Student: I'm studying a nanobody (VHH) aimed at the DNA-binding domain of an excisionase-family protein from Bacteroides. Residues are numbered straight along each chain, not by an antibody scheme.

Target sequence: MLMANIIVCDAKELQALVRAEVEAAVTAVLSAQNKQSQKRNVAPAYLGRNDAAELLRISLSTLGRLVQQGHLKCRKVGRRSLFLLSDLEKVVLTLNQ

Starting nanobody: QVQLQESGGGLVQAGGSLRLSCAASGIILRTSWNAWYRQTPGKQRERIAIIMRDGSTNYVDSVKGRFTISRDDAKNTMYLQMNSLIPEDTAVYYCNLMYSENDRLHTFWGRGTQVTVSS

Structure prediction before any mutation:
Amino acid sequence: MLMANIIVCDAKELQALVRAEVEAAVTAVLSAQNKQSQKRNVAPAYLGRNDAAELLRISLSTLGRLVQQGHLKCRKVGRRSLFLLSDLEKVVLTLNQ
Amino acid sequence: QVQLQESGGGLVQAGGSLRLSCAASGIILRTSWNAWYRQTPGKQRERIAIIMRDGSTNYVDSVKGRFTISRDDAKNTMYLQMNSLIPEDTAVYYCNLMYSENDRLHTFWGRGTQVTVSS
């Protein structure tokens, strides 16, 4: 910001104005970084079919049966089958019993 | 570079106890899934215990009640406490780490440590 129409005759007034500008800029930067950090942390994670089967320690055919039986949800993106990581974690805790 | 180093294996008599350790570098264990596997000659490597990122655990039936997996986040080290050992527990034990990045599973293994249980 430039104060083209402001005449500053007192060094104390100029110092206060510069300090306010710096504090506002720092606050804006910190807010933007915090929002960007929160956005990154909420993105869901997925695995493809082969990796999901490896994590669960099951065959691809058994993975298919779990999906068919409704025990595990599958998302299609084009030709790819994707599995939500949080869903896989719940199944891991169940299958190894 | 992710590295896993097992220790604590050896020879023990049946009924005895051992504690295996897995020290990790290059990755923080609690941001990943951590497991112990074992392998006997001629057989496929078997996952016997897993600890999830939130601390939840699961075991195969053959070790439930005898083995306990745990993690010390401050030391970035995973443990397997093995009690009431039987000769069938004789195997090479492997530390395992898995994490997801860019929708791909990444898997790392230690070199293994031998556990021998004599009758």

How does this starting design sit on the target?

Tutor: In the model, it grips two helical stretches of the target and the loops beside them. In CDR1, W33 packs on the target's L55, L85 and E89 and H-bonds to E89. In CDR2, R53 forms a salt bridge with E89, I50 and M52 lie along V92 and its neighbours, S56 packs on L93, and N58's side chain H-bonds to the backbone of V92 and L93. In CDR3, L105 nestles among L47, D51, E54 and L55, R104 forms a salt bridge with D51, S100 touches L85 and D103 touches Y46. Framework residues Y37, R45 and R47 hold R57. All of this, like every outcome we discuss, is a structure prediction model's opinion of the interface, not a laboratory measurement.

Student: Start with the mutant W33F+R104K, one mutation in CDR1 and one in CDR3. What happens?

Tutor: Computed binding goes down, so the starting design stays the reference. W33 H-bonds to the target's E89, and R104 pairs with D51. The model has no trustworthy placement for either replacement. Lysine keeps the positive charge, but phenylalanine has no side-chain group that can H-bond, which may be part of the loss. The two effects can't be separated here.

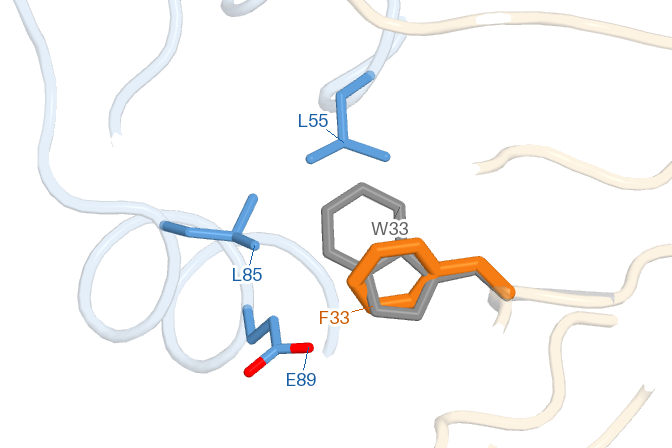
W33F, with the old side chain in gray, the new one in orange and the target's L55, L85 and E89 in blue. Each close-up shows one of several predicted models, with close polar atoms joined by dashes; a bond that most other predictions lack is treated as absent in the text.

Student: Next is R53V+L105H, in CDR2 and CDR3. How does it compare with the reference?

Tutor: The modelled interaction gets much weaker, and the reference stands. R53 had a salt bridge with the target's E89, while L105 packed among L47, D51, E54 and L55 and used its backbone to H-bond to D51. Neither new residue is placed with confidence. Valine carries no charge to offer E89, and histidine is more polar than leucine, so both changes plausibly hurt.

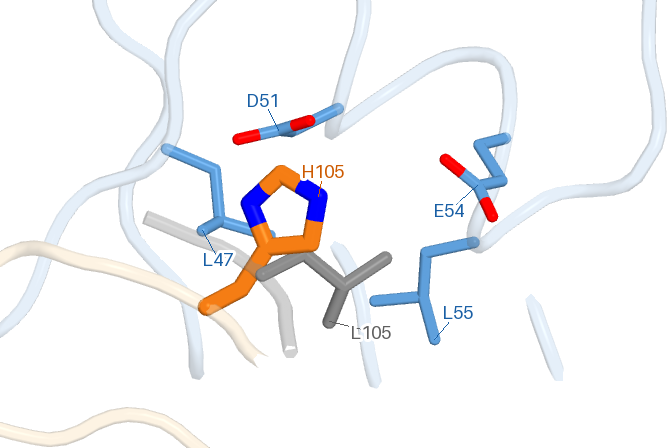
L105H beside the target's L47, D51, E54 and L55.

Student: What about R53G by itself?

Tutor: This mutation is expected to hurt binding, and it is not kept. Because it stands alone, the drop belongs to position 53. The arginine's salt bridge with the target's E89 has no replacement, since glycine has no side chain to reach with. That missing charge pair is the likely reason.

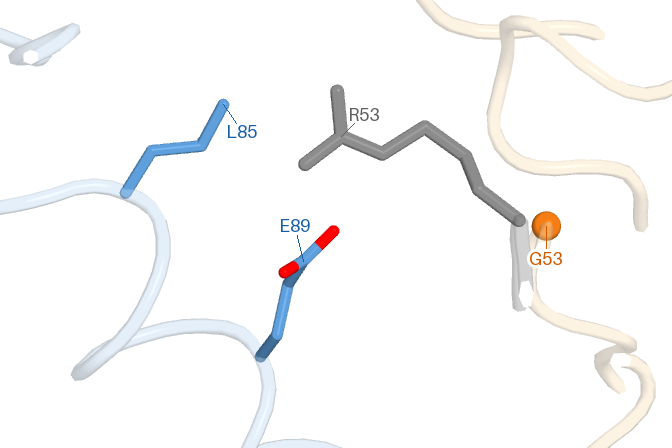
R53G beside the target's L85 and E89.

Student: Now S56E+L105S, again pairing CDR2 with CDR3.

Tutor: Predicted binding is sharply reduced, and the reference is unchanged. S56 packed on the target's L93, and L105 sat against L47, D51, E54 and L55. The model can't settle either new side chain. Serine is small and polar, so it probably can't fill the greasy contact leucine made, though the glutamate may contribute too.

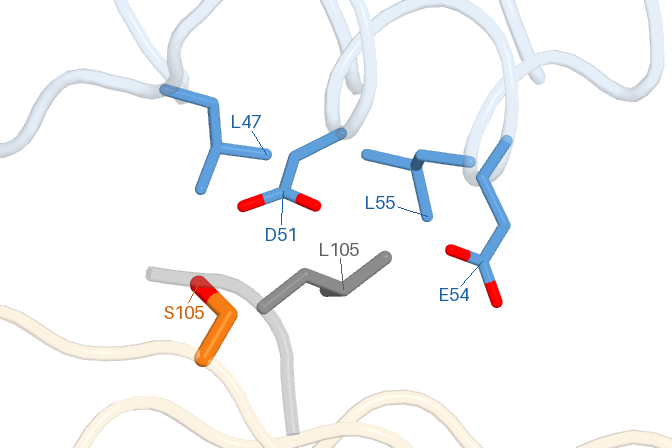
L105S beside the target's L47, D51, E54 and L55.

Student: S100M+D103N puts both mutations in CDR3. What does the model say?

Tutor: It is predicted to diminish binding, so neither mutation is carried forward. S100 packed on the target's L85 and D103 on Y46, and both contacts become uncertain. Methionine is much longer than serine and may not fit the same space. The pair doesn't reveal how much asparagine matters.

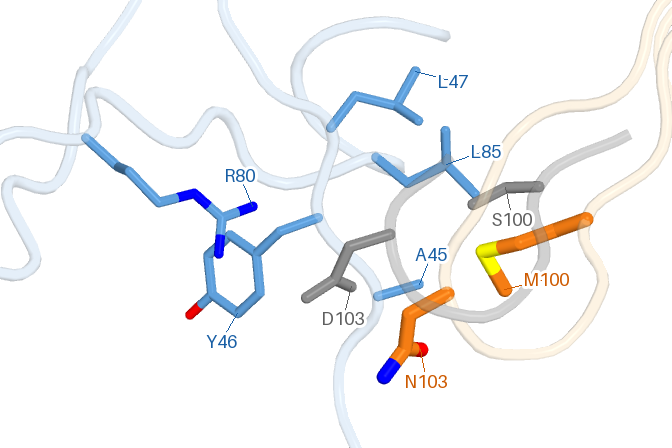
S100M and D103N, with the target's A45, Y46, L47, R80 and L85.

Student: And N58Y+D103Y, a tyrosine in CDR2 and another in CDR3?

Tutor: Computed binding goes down again, and the reference holds. N58's side chain H-bonded to the backbone of the target's V92 and L93 and packed on N96, while D103 rested on Y46. Neither tyrosine finds a reliable position. Tyrosine is far bulkier than asparagine and lacks its amide, so the H-bonds at position 58 are probably hard to keep.

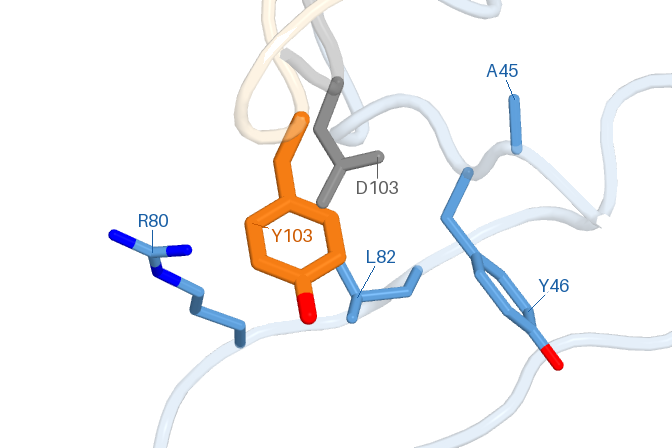
D103Y beside the target's A45, Y46, R80 and L82.

Student: Go back to position 100 in CDR3, with S100V alone.

Tutor: This one is predicted to boost binding, and S100V becomes part of the reference. The serine only packed on the target's L85. The valine packs on both L47 and L85, and its backbone H-bonds to N41. Some contacts elsewhere slip, including W33 on L55, but a modest greasy side chain seems to suit this patch better than a small polar one.

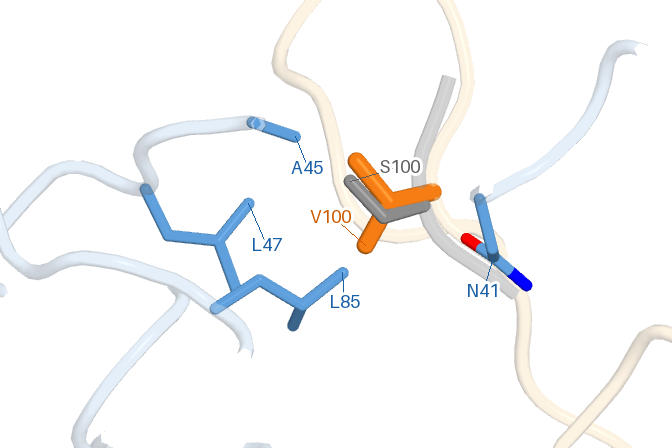
S100V beside the target's N41, A45, L47 and L85.

Student: With V100 in place, what does its neighbour do in Y99F?

Tutor: Predicted binding is essentially unchanged, so Y99 stays. Tyrosine and phenylalanine both pack on the target's R40. The only difference is the hydroxyl group, which apparently contributes little here.

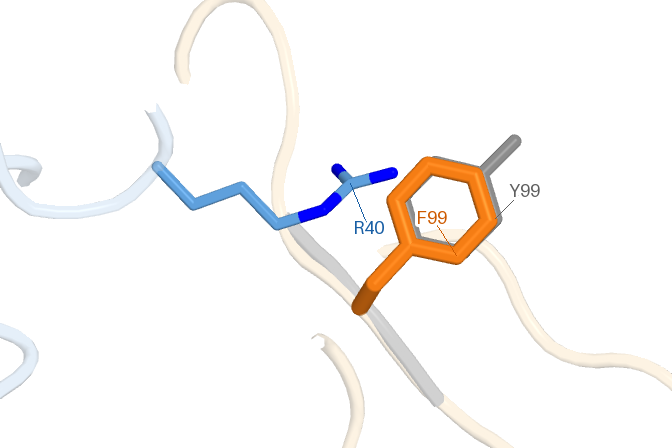
Y99F beside the target's R40.

Student: Then E101Y+L105N, also in CDR3?

Tutor: The modelled interaction becomes far weaker, and the mutant is dropped. E101's side chain H-bonded to the target's Q36, and L105 still packed on D51, E54 and L55. Both new residues lack a dependable placement. Asparagine is polar where leucine was greasy, a likely part of the problem, but E101Y can't be cleared.

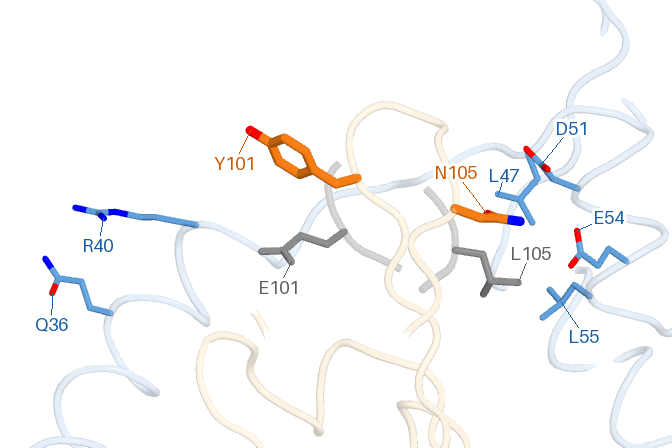
E101Y and L105N, with the target's Q36, R40, L47, D51, E54 and L55.

Student: How about Y99F+L105Y?

Tutor: This is expected to hurt binding badly, and the reference remains. Y99F alone made no real difference on this same reference, so suspicion falls on L105Y. Leucine packed on the target's D51, E54 and L55; tyrosine is larger and carries a polar hydroxyl, and the model can't place it securely. The space may simply be shaped for leucine.

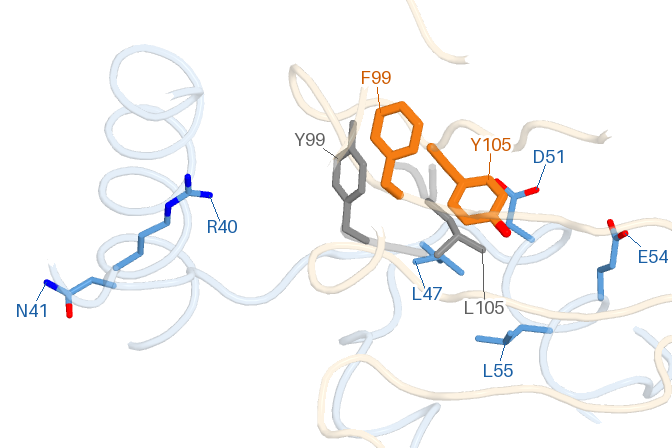
Y99F and L105Y, with the target's R40, N41, L47, D51, E54 and L55.

Student: W33Y+D103N revisits CDR1 and CDR3 together. What is the outcome?

Tutor: Predicted binding is greatly improved, and both mutations join the reference. Y33 keeps the H-bond to the target's E89 and packs on N41, L55 and E89. D103 had only loose contact around Y46 and D51, whereas N103's side chain H-bonds to the backbone of Y46 and packs on that residue. Asparagine also removes a negative charge from near acidic D51, which may help. The credit has to be shared, because neither mutation is tested alone.

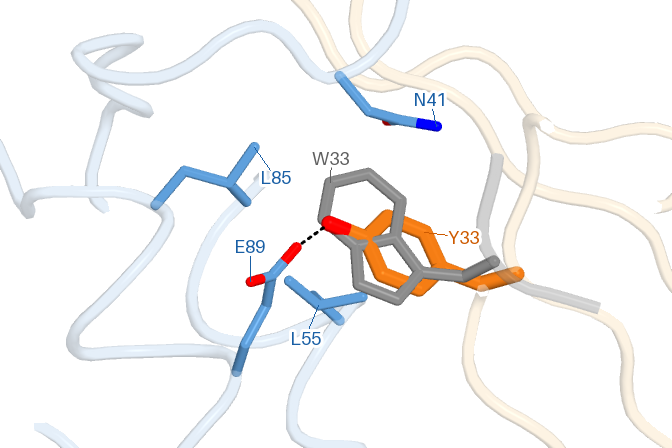
W33Y beside the target's N41, L55, L85 and E89.

Student: From this new reference, what does V100L+L105A do?

Tutor: Computed binding goes down steeply, so V100 and L105 stay. V100 packed on the target's N41, L47 and L85, and L105 on D51, E54 and L55. Neither replacement gets a believable position. Alanine is much smaller than leucine and probably leaves that contact underfilled; whether the larger residue at 100 also hurts is unresolved.

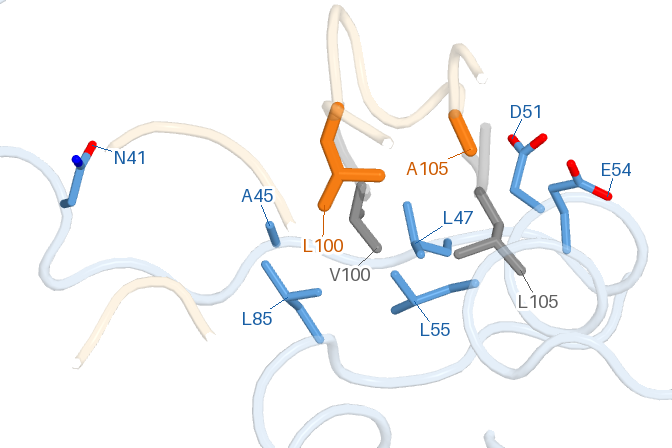
V100L and L105A, with the target's N41, A45, L47, D51, E54, L55 and L85.

Student: And S32F+S56G, in CDR1 and CDR2?

Tutor: It is predicted to diminish binding by a large margin, and the reference is kept. S32 only skirted the target's N41, while S56 packed on L93. Both new residues end up without a secure placement. Phenylalanine is much bulkier than serine and may crowd the interface, but the pair doesn't show which mutation does the damage.

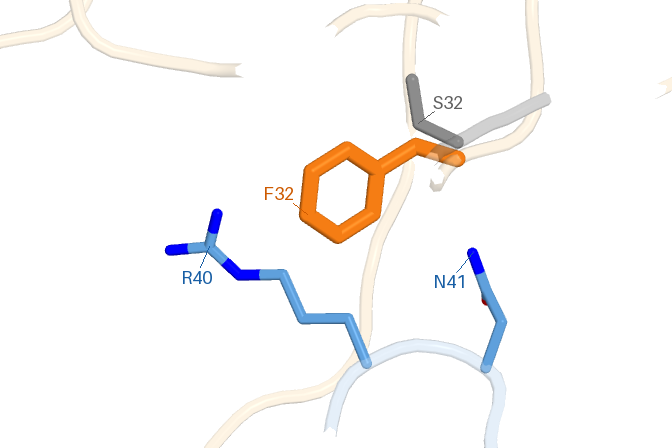
S32F beside the target's R40 and N41.

Student: I28A+M52I trims one side chain in CDR1 and reshapes one in CDR2. Does the model care?

Tutor: Yes: the modelled interaction gets stronger, and both mutations are carried forward. A28 has no lasting contact with the target, and I28 had only a loose one with S37. I52 packs on E89 and L93, while M52 also reached V92. T107 gains an H-bond to E54, yet several H-bonds to N41 disappear. The contacts don't really explain the gain, and the two mutations can't be credited separately.

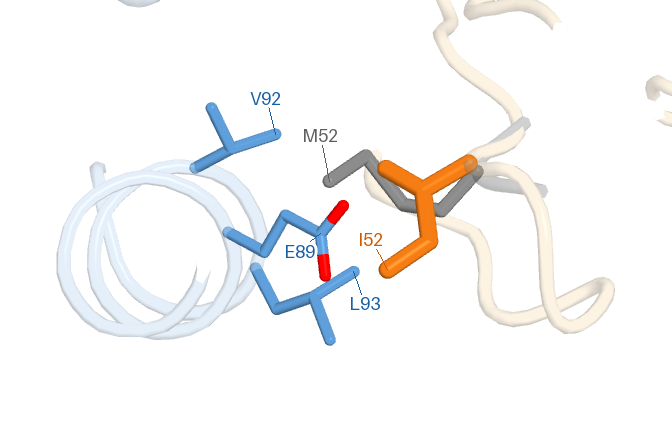
M52I beside the target's E89, V92 and L93.

Student: Back to position 99 in CDR3, this time with Y99H.

Tutor: Predicted binding stays about the same, and Y99 is retained. In this reference neither the tyrosine nor the histidine holds a steady contact with the target, which probably explains the indifference.

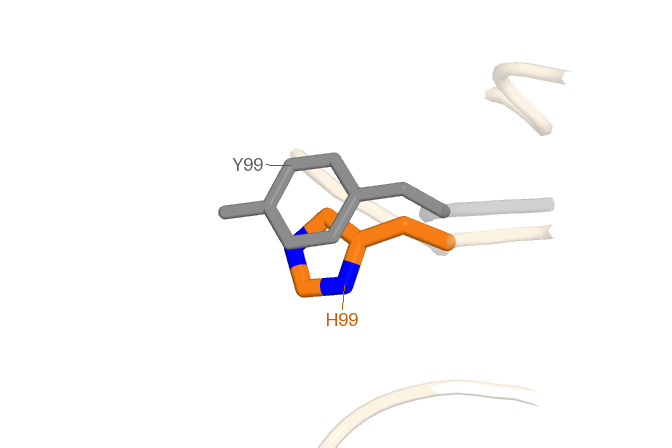
Y99H, with no target residue close enough to be drawn.

Student: What about L29V+S56R, in CDR1 and CDR2?

Tutor: There is no meaningful shift in computed binding, so the reference keeps L29 and S56. Position 29 has no steady target contact before or after. At 56, arginine packs on the target's L93 just as serine did, so its extra length and charge seem to bring no net benefit.

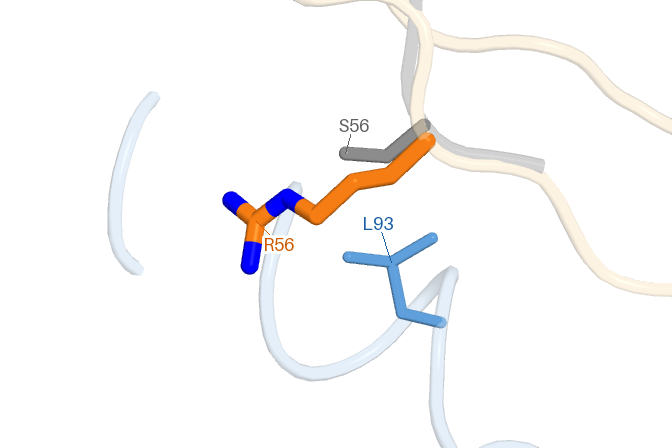
S56R beside the target's L93.

Student: And I50L+Y59I, both in CDR2?

Tutor: The modelled interaction holds level, and neither mutation is adopted. Isoleucine and leucine are similar in size and greasiness, and both pack on the target's V92. Position 59 has no steady contact either way. N58 loses an H-bond to the backbone of V92, without a visible cost overall.

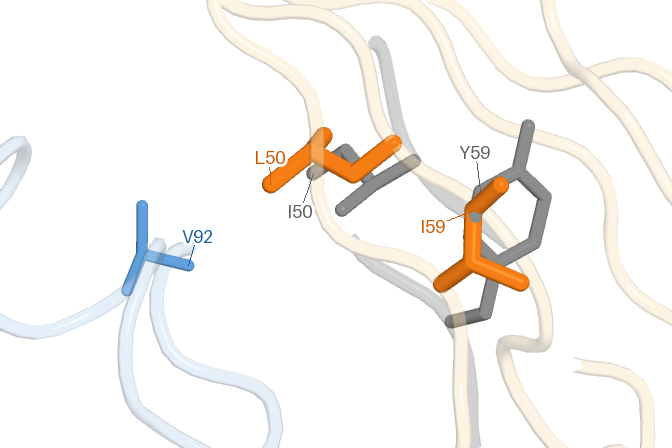
I50L and Y59I, with the target's V92.

Student: Then R30P, in CDR1?

Tutor: It neither helps nor hurts in the prediction, and R30 stays. Neither arginine nor proline makes a steady contact with the target, so there is little at this position for the change to disturb.

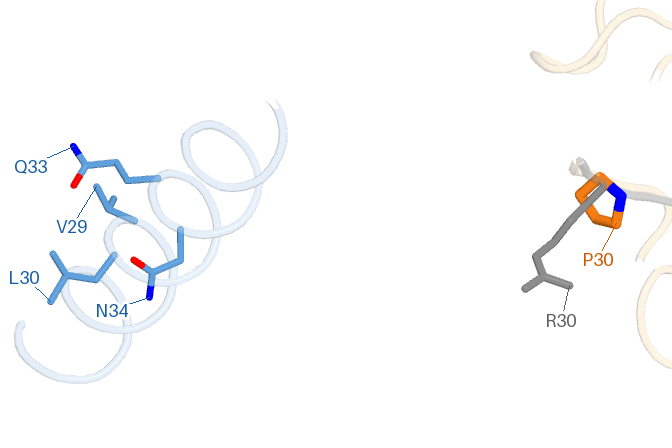
R30P, with the target's V29, L30, Q33 and N34.

Student: So which design is the overall best?

Tutor: It is the reference carrying I28A, W33Y, M52I, S100V and D103N, and its predicted binding is far better than the starting design's.

Final nanobody: QVQLQESGGGLVQAGGSLRLSCAASGIALRTSYNAWYRQTPGKQRERIAIIIRDGSTNYVDSVKGRFTISRDDAKNTMYLQMNSLIPEDTAVYYCNLMYVENNRLHTFWGRGTQVTVSS

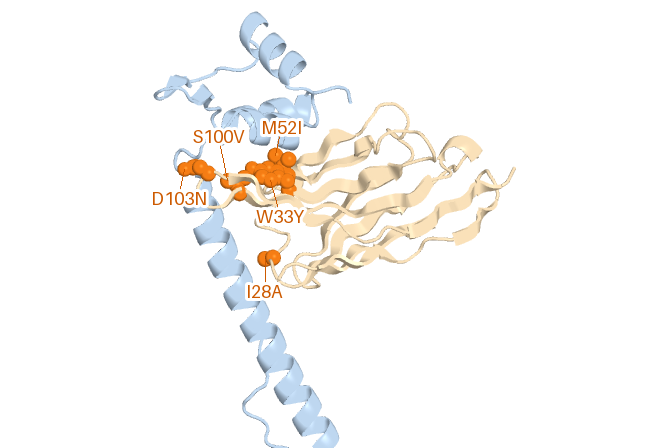
The whole final complex, with the target in pale blue, the binder in pale orange and the side chains that differ from the start as orange spheres.

Student: What does this target want from a binder, then?

Tutor: The predictions favor a greasy centre ringed by polar and charged anchors. Leucine at 105 looks central, beside the target's D51, E54 and L55: histidine, serine, asparagine, tyrosine and alanine all go with large predicted losses, though each arrived with a second mutation. Valine suits 100, against L47 and L85, where it beats serine on its own; longer methionine and leucine appear only in losing pairs.

Student: And the anchors?

Tutor: Keep arginine at 53 for the target's E89, since glycine alone is predicted to hurt. Arginine at 104 pairs with D51, though lysine was tried only alongside W33F. Position 33 favors an aromatic that can also H-bond to E89, with tyrosine in the best design. Asparagine at 103 can hold the backbone of Y46, but its benefit is tied to W33Y, and it also appeared in a losing pair with S100M. Asparagine at 58 holds the target's backbone near V92, and tyrosine there appeared only in a losing pair.

Student: Where is there freedom, and what should I avoid?

Tutor: Position 50 accepts isoleucine or leucine against V92, and 52 does well with isoleucine, though that gain is shared with I28A. Positions 29, 30, 59 and 99 tolerate the changes tried without predicted gain, as does 56 with arginine; glutamate and glycine at 56 appeared only in losing pairs. Above all, avoid polar, undersized or oversized replacements at 105, and avoid removing the charge at 53.